The target was a peptidyl-prolyl cis-trans isomerase from Candidatus Planktophila dulcis, a kind of enzyme that speeds rotation about the peptide bond preceding proline. Its binding site was a patch of aromatic side chains and valines, bordered by a glutamine and a glycine-rich loop.

Target sequence: MKMSGTSATVLPVVSAVAGQAPTISKPEGTPPAELSFTDVIVGTGAEVLPSSTLTVHYTLMAWSTGKIIESSWSGQPATFPLAQVVEGWQKGLPGAKEGGRRLLILPPSMGYGSAGAGPIGPDETLIFAVDIIGVA

Starting minibinder, 87 residues: MSARERLIRRFASFYVEELERRSPGEPLSDVESRAMEFSARNGLPPNYVLYKEVRRMVREGASPREIKRRLLRKLEEMEEEARRRAQ

Here is the predicted structure of the unmutated complex.
């Protein structure tokens, strides 16, 4: 028997206006069990590789609350070697291109795990909208 | 010293200062929230590994000076690894 629509997963929808902080709609239902990534804006520049150093803007939302936890858009873009960040970014960003925006949905194991961190509770599924500004 | 290295040192100092200011009974997650806000404001990436390491050091009873030293060493190792991979 098919479950009713009240149990259905509703993925967040991310705005596709480059250069502006994204809006991210509140998700519903059970989050994906595995890493999910989708290009909201397909970039045309250099491709992200596992060895890349990236400059990005990002917005982070908690799946469970639909609340924005953190955003670089109120400050400076982040620049970092991809190898230095959470596993979900390391696995989910390769293949994205400069000028693009990628939606990442990280299961807890690829984010902050059972321990959590700061405002992120234990076993939280994380929603990131990541704008690739530079790839080196 | 590069601008990025200076920022990393500022982050380490900020985080340790917030640990020192921690009230009795205040959860480490509150200190971490302030460190994450500093990171976001200043263009540092979110970094799960650092917060996990700092929690471990606090639980082990490490002094603030020891925590800062270890945090800086970890950050420097990550920077060196990244430079090596870029070659």
């Amino acid at each position: 028997m098919k479950m009713s629509g009240t149990s259905a997963t509703v993925l967040p929808v991310v705005s596709a206006v480059a250069g502006q902080a994204p809006t991210i709609s509140k998700p519903e239902g059970t989050p994906p069990a595995e890493l999910s990534f989708t290009d909201v804006i397909v970039g045309t520049g250099a491709e992200v590789l596992p060895s890349s150093t990236l400059t990005v803007h990002y917005t982070l939302m908690a799946w469970s609350t639909g609340k924005i936890i953190e955003s670089s858009w109120s400050g400076q873009p982040a620049t970092f070697p991809l190898a230095q960040v959470v596993e979900g970014w390391q696995k989910g960003l390769p293949g994205a291109k400069e000028g693009g925006r990628r939606l990442l949905i990280l299961p807890p194991s690829m984010g902050y795990g059972s321990a959590g961190a700061g405002p992120i509770g234990p076993d939280e599924t994380l929603i990131f909208a990541v704008d690739i500004i530079g790839v080196a | 010293m590069s601008a990025r290295e200076r920022l990393i040192r500022r982050f380490a100092s900020f985080y340790v200062e917030e640990l020192e200011r921690r009230s009795p009974g205040e959860p480490l997650s509150d200190v971490e929230s302030r460190a994450m806000e500093f990171s976001a404001r200043n263009g540092l990436p979110p970094n799960y590994v650092l917060y996990k390491e700092v929690r471990r050091m606090v639980r082990e009873g490490a002094s603030p000076r020891e925590i800062k030293r270890r945090l800086l060493r970890k950050l420097e190792e990550m920077e060196e690894e990244a430079r090596r991979r870029a070659q």

All structures and binding outcomes here were predicted by computation, and none was measured in an assay.

At the start, the binder's loop set Pro45 against target Phe80 and Val85, and Pro46 against target Tyr58 and Trp89. Its second helix lay along the glycine-rich loop, and its fourth near target Gln84. Each design was built from, and compared with, the best so far, called the incumbent.

The first design put threonine in place of Met36 and methionine in place of Arg55, and predicted affinity was lower. Binder Met36 had rested on target Ala117 and Pro119, while Arg55, in the third helix, had hydrogen-bonded to the backbone of target Ala115. The new complex could not be modelled reliably, and either mutation may have been responsible.

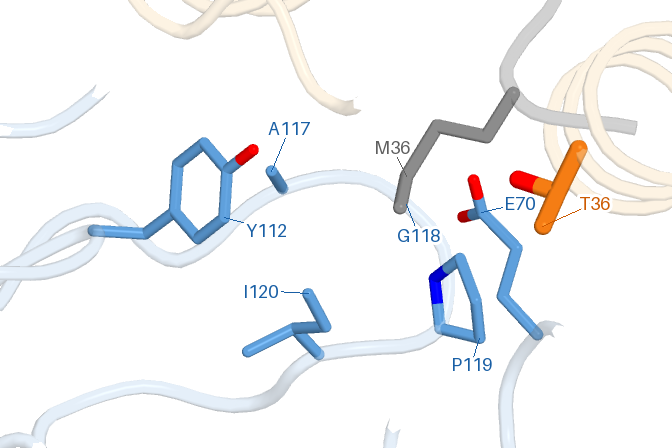
Threonine in place of Met36 near target Ala117 and Pro119, with the old side chain gray, the new one orange and target residues blue. These views use one predicted model apiece and draw its polar contacts as dashes; the description keeps to bonds found in a majority of the models.

With valine in place of Arg4 and glutamine in place of Pro46, the design came out behind in the prediction. Its binding position was uncertain. Valine's side chain could not reproduce the hydrogen bonds from first-helix Arg4 to target Gln84 and the Thr79 backbone, and polar glutamine probably suited the aromatic patch poorly.

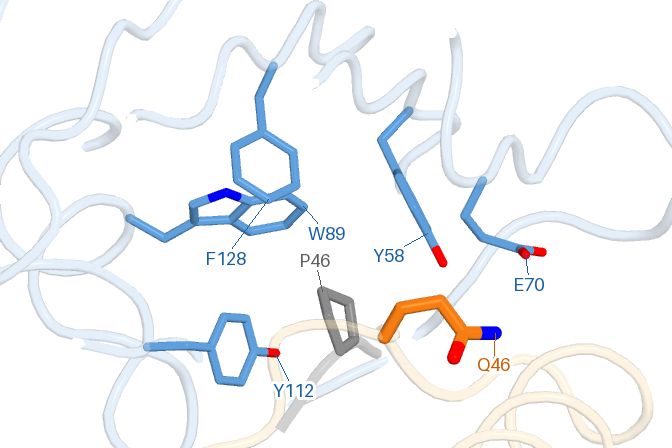
Glutamine in place of Pro46, with target Tyr58, Trp89 and Phe128.

Threonine in place of Leu44, with alanine in place of Glu79, made binding less likely, by the model. In the binder's loop, Leu44 had only grazed target Tyr58 and Ala78, while fourth-helix Glu79 had hydrogen-bonded to target Gln84. No dependable structure emerged to show which mattered.

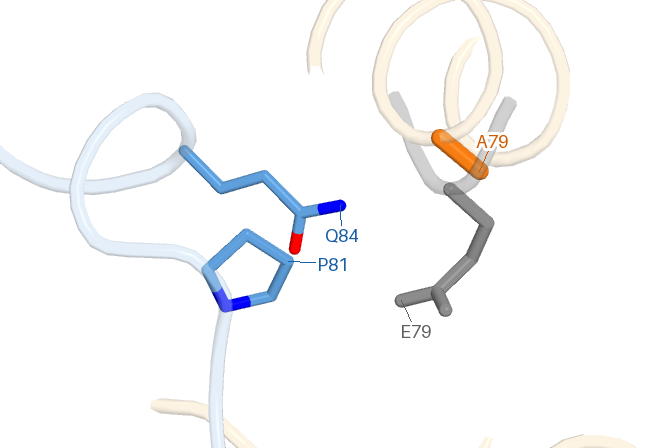
Alanine in place of Glu79, overlaid on the incumbent's pose beside target Pro81 and Gln84.

Proline in place of Tyr48 gave far higher predicted affinity, and this design became the incumbent. At the start of the third helix, proline kept tyrosine's contacts with target Val86 and Tyr112 and added Gly111. Backbone hydrogen bonds appeared between binder Pro46 and target Val86 and between binder Arg41 and target Gln76, while binder Met36 reached target Ile120. The compact, rigid ring may have steadied the adjoining loop and let it sit closer.

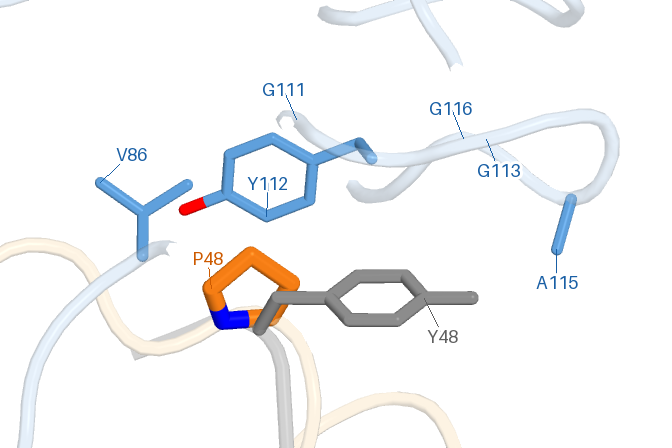
Proline in place of Tyr48, with target Val86, Gly111 and Tyr112.

A design with isoleucine in place of Asn47 and aspartate in place of Glu79 came out ahead in the prediction, and both mutations were carried forward. The contacts did not explain why. Loop residue 47 gave up a hydrogen bond to the target's Gln84 backbone, as did binder Met78, and both new side chains merely brushed the target, although binder Met36 gained contact with target Tyr112.

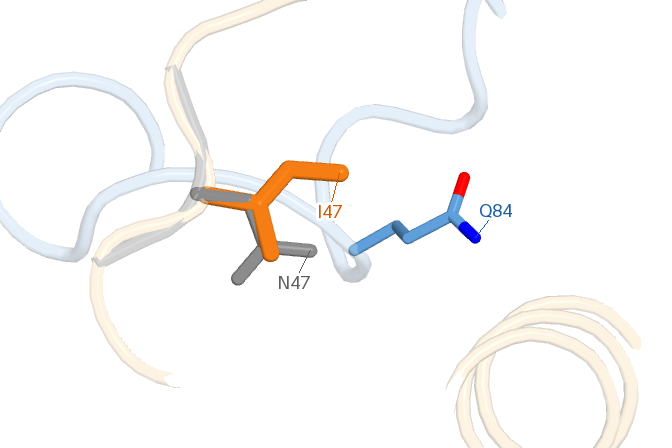
Isoleucine in place of Asn47, beside target Gln84.

Glutamine in place of Ala40 and arginine in place of Pro48 left predicted affinity far lower. Binder Ala40, in the second helix, had sat against target Glu70, and Pro48 against target Val86, Gly111 and Tyr112. Longer polar side chains may have crowded either spot, but the model could not place the binder with confidence.

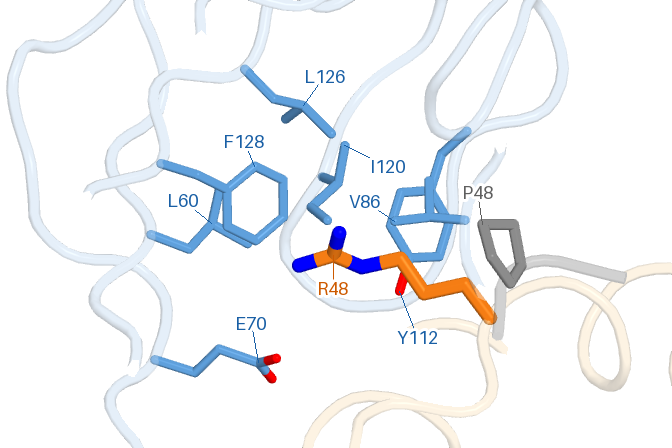
Arginine in place of Pro48, overlaid on the incumbent's pose among target Glu70, Val86 and Tyr112.

With alanine in place of Pro46 and isoleucine in place of Pro48, the design was far less likely to bind, by the model. In the incumbent, Pro46 had nestled among target Tyr58, Val86, Trp89 and Phe128. Both replacements were nonpolar, yet no convincing complex resulted, suggesting that hydrophobicity alone could not stand in for this pair of rings.

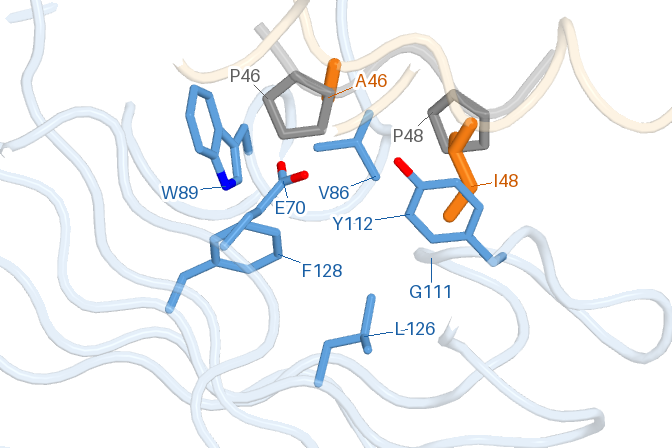
Alanine in place of Pro46 and isoleucine in place of Pro48, overlaid on the incumbent's pose with target Val86, Trp89 and Tyr112.

Arginine in place of Pro46 came out far behind in the prediction, with no trustworthy binding geometry. As a single mutation, it showed that position 46 mattered by itself. A long, charged side chain was presumably a poor match for an aromatic pocket that had held a small ring.

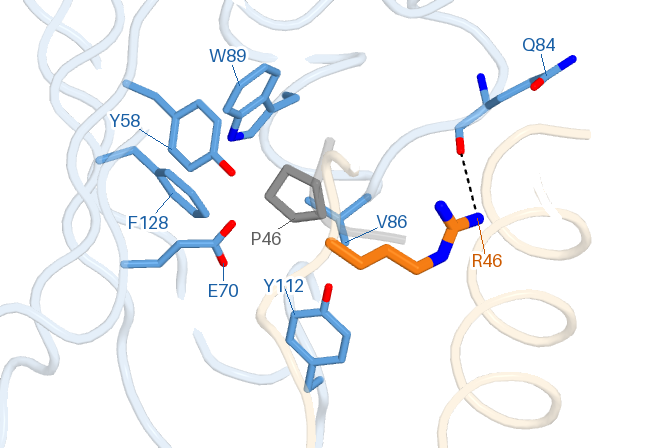
Arginine in place of Pro46, with target Tyr58, Val86, Trp89 and Phe128.

For alanine in place of Pro48, predicted affinity was much lower. Alanine still met target Tyr112 but no longer Val86 or Gly111, and binder Pro46 lost both its packing and its backbone hydrogen bond with target Val86. Pro48 thus appeared to do two jobs, making its own contacts and positioning Pro46.

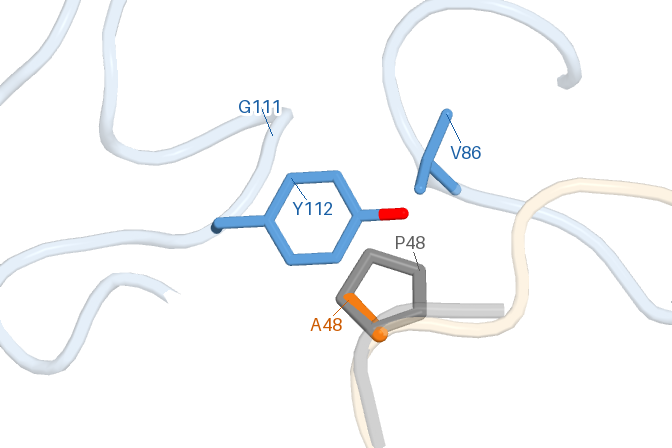
Alanine in place of Pro48, with target Val86, Gly111 and Tyr112.

Phenylalanine in place of Pro46, together with lysine in place of Arg55, made binding far less likely, by the model. The binder's placement was unresolved. Phenylalanine may have been too bulky for the pocket or left the loop too flexible, and lysine may not have kept the hydrogen bond to target Ala115.

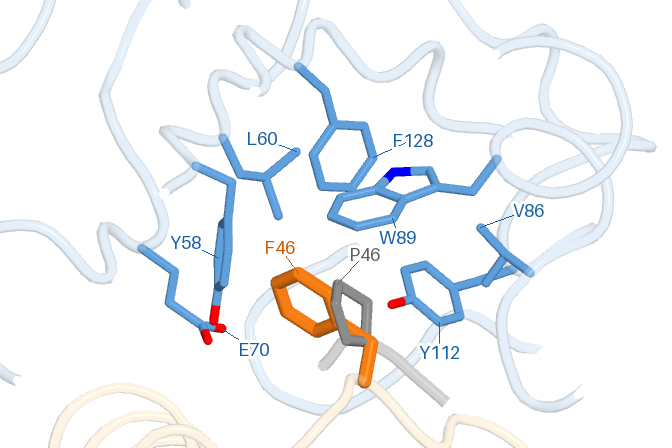
Phenylalanine in place of Pro46, with target Tyr58, Trp89 and Phe128.

The design carrying proline in place of Gly43 and asparagine in place of Tyr51 fell far behind in the prediction. In the binder's loop, Gly43 had skimmed target Gln76 through Thr79, while third-helix Tyr51 had leaned on target Tyr112 and Ala117. Without a reliable structure, a strained loop and lost aromatic packing were both plausible causes.

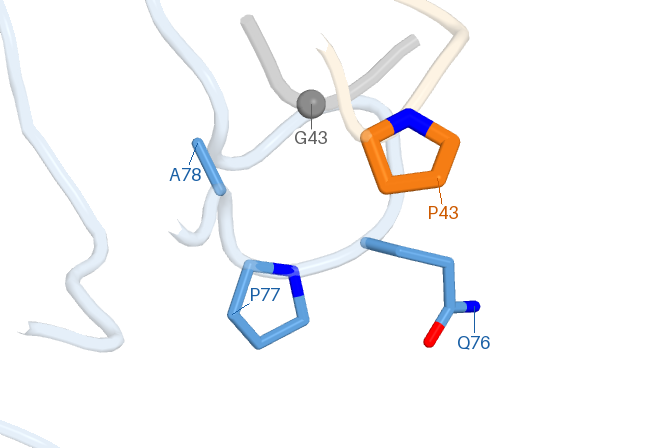
Proline in place of Gly43, beside target Gln76, Pro77 and Ala78.

Lysine in place of Arg85 left predicted affinity about the same, so the incumbent stayed. From the fourth helix, arginine had lightly touched target Ser51, Ala83 and Gln90, and lysine still grazed Ser51 and Ala83. Keeping the charge at the interface's edge seemed to disturb little.

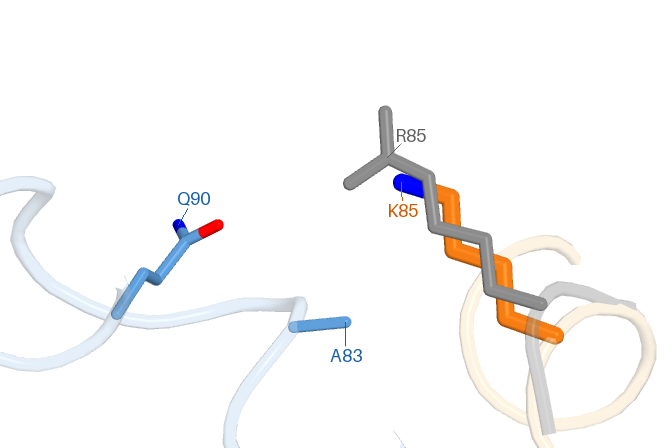
Lysine in place of Arg85, near target Ala83 and Gln90.

With glutamate in place of Pro48 and glycine in place of Leu75, predicted affinity was far lower. Glutamate retained contact with target Val86 and Tyr112 but not Gly111, and glycine lost leucine's faint contact with target Gln84. Losing the proline ring was a likely cause, though glycine could also have loosened the fourth helix.

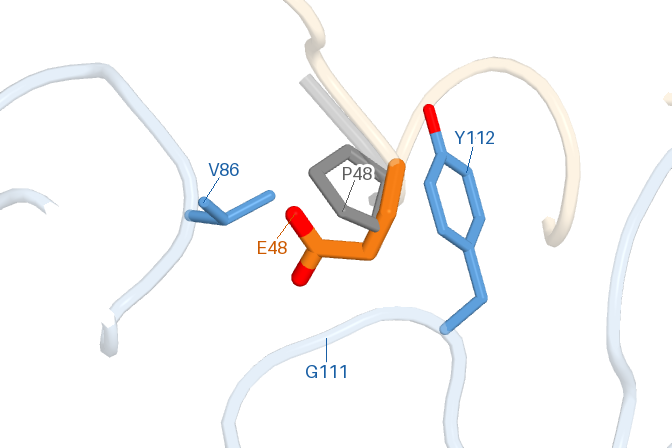
Glutamate in place of Pro48, with target Val86, Gly111 and Tyr112.

Alanine in place of Ser39 and methionine in place of Leu75 made the design more likely to bind, by the model, and it became the incumbent. Binder residue 39 had no consistent target contact before or after, and methionine, like leucine, only brushed target Gln84. These contacts offered no explanation, although alanine may have stabilized the second helix.

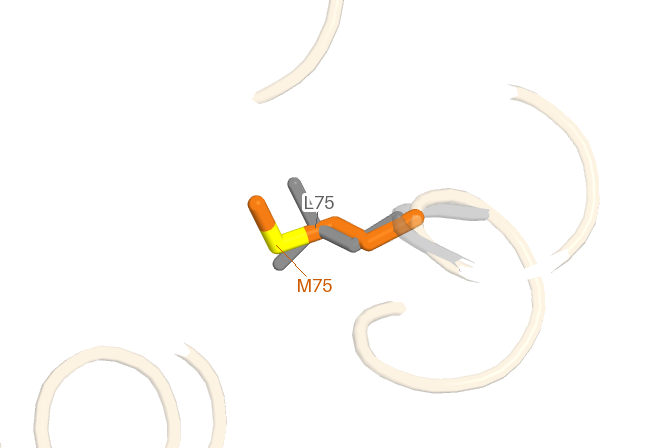
Methionine in place of Leu75, with no target residue near enough to draw.

A design with glutamine in place of Asp79 and tyrosine in place of Arg85 came out about level in the prediction and was not kept. The incumbent's Asp79 had hydrogen-bonded to target Gln84, which glutamine only grazed, while tyrosine rested on target Ala83 as arginine now did. Binder Arg4 gained contact with target Phe80, and binder Met36 lost target Tyr112, so small effects may have cancelled.

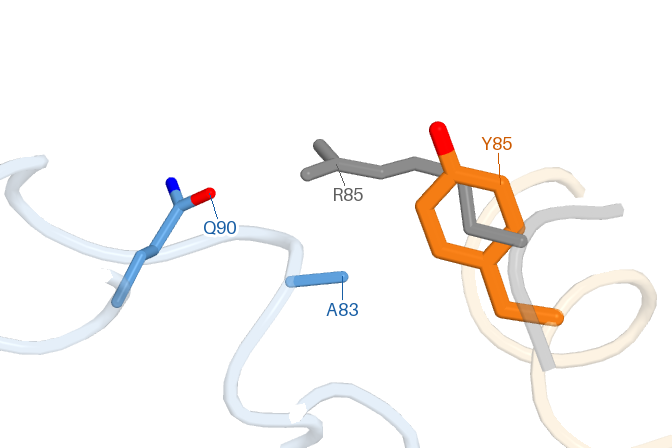
Tyrosine in place of Arg85, near target Ala83 and Gln90.

Tyrosine in place of Met78 gave lower predicted affinity. This fourth-helix residue kept its packing against target Gln84 and added a backbone hydrogen bond with it, but binder Ile47 lost the contact it had by then formed with target Val85. The bulkier ring may have nudged the loop aside.

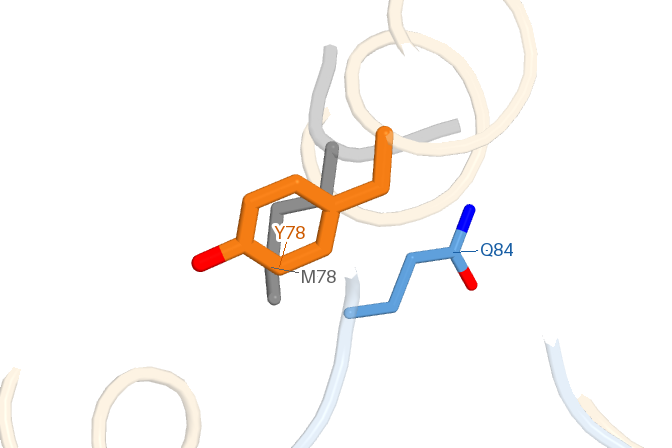
Tyrosine in place of Met78, beside target Gln84.

Leucine in place of Pro46, paired with isoleucine in place of Arg55, came out far behind in the prediction. No credible bound arrangement was found. Leucine probably lacked the shape and rigidity that suited the aromatic pocket, and isoleucine's side chain could not hydrogen-bond to target Ala115, but the effects could not be separated.

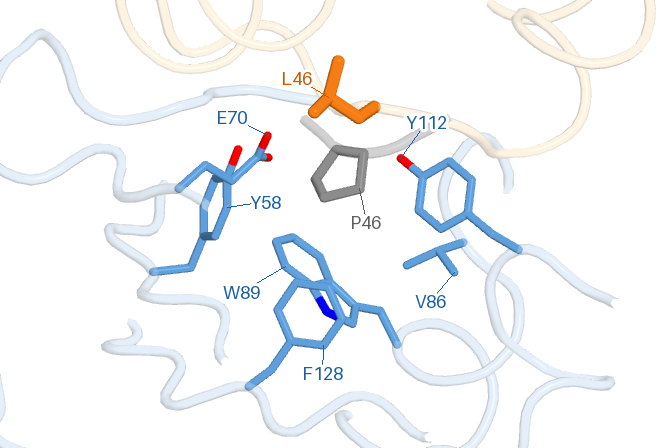
Leucine in place of Pro46, overlaid on the incumbent's pose with target Tyr58, Trp89 and Phe128.

The best design overall carried alanine in place of Ser39, isoleucine in place of Asn47, proline in place of Tyr48, methionine in place of Leu75 and aspartate in place of Glu79. Its predicted affinity was far higher than the starting design's, and its interface was modelled with confidence.

Its sequence: MSARERLIRRFASFYVEELERRSPGEPLSDVESRAMEFAARNGLPPIPVLYKEVRRMVREGASPREIKRRLLRKMEEMDEEARRRAQ

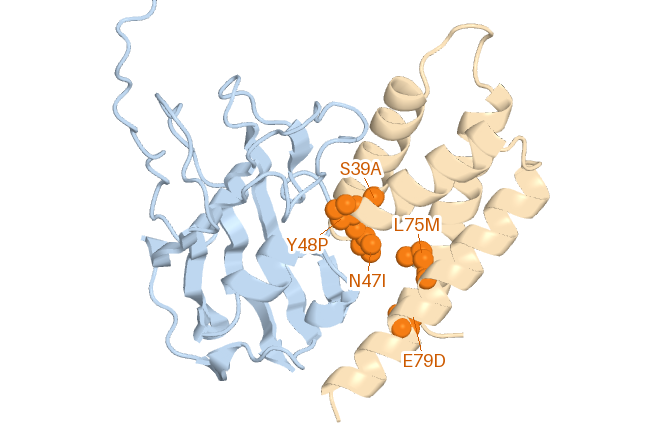
The whole complex, with the target pale blue, the binder pale orange and the side chains that differ from the start as orange spheres.

Against this target, the predictions favored a proline-rich binder segment: Pro45 on target Ala78, Phe80 and Val85, Pro46 in the aromatic pocket with its backbone bonded to target Val86, and Pro48 against target Val86 and Tyr112. Around it, the favored design laid nonpolar Met36 and aromatic Tyr51 on the glycine-rich loop and used Arg4 and Arg55 to hydrogen-bond to the target's backbone, though these four were only ever mutated alongside other residues. Beside target Gln84, methionine was preferred to tyrosine at binder position 78, while peripheral position 85 appeared tolerant. Above all, the predictions favored keeping Pro46 and Pro48, since every design that replaced either, whether with a small, bulky, polar or charged side chain, came out behind.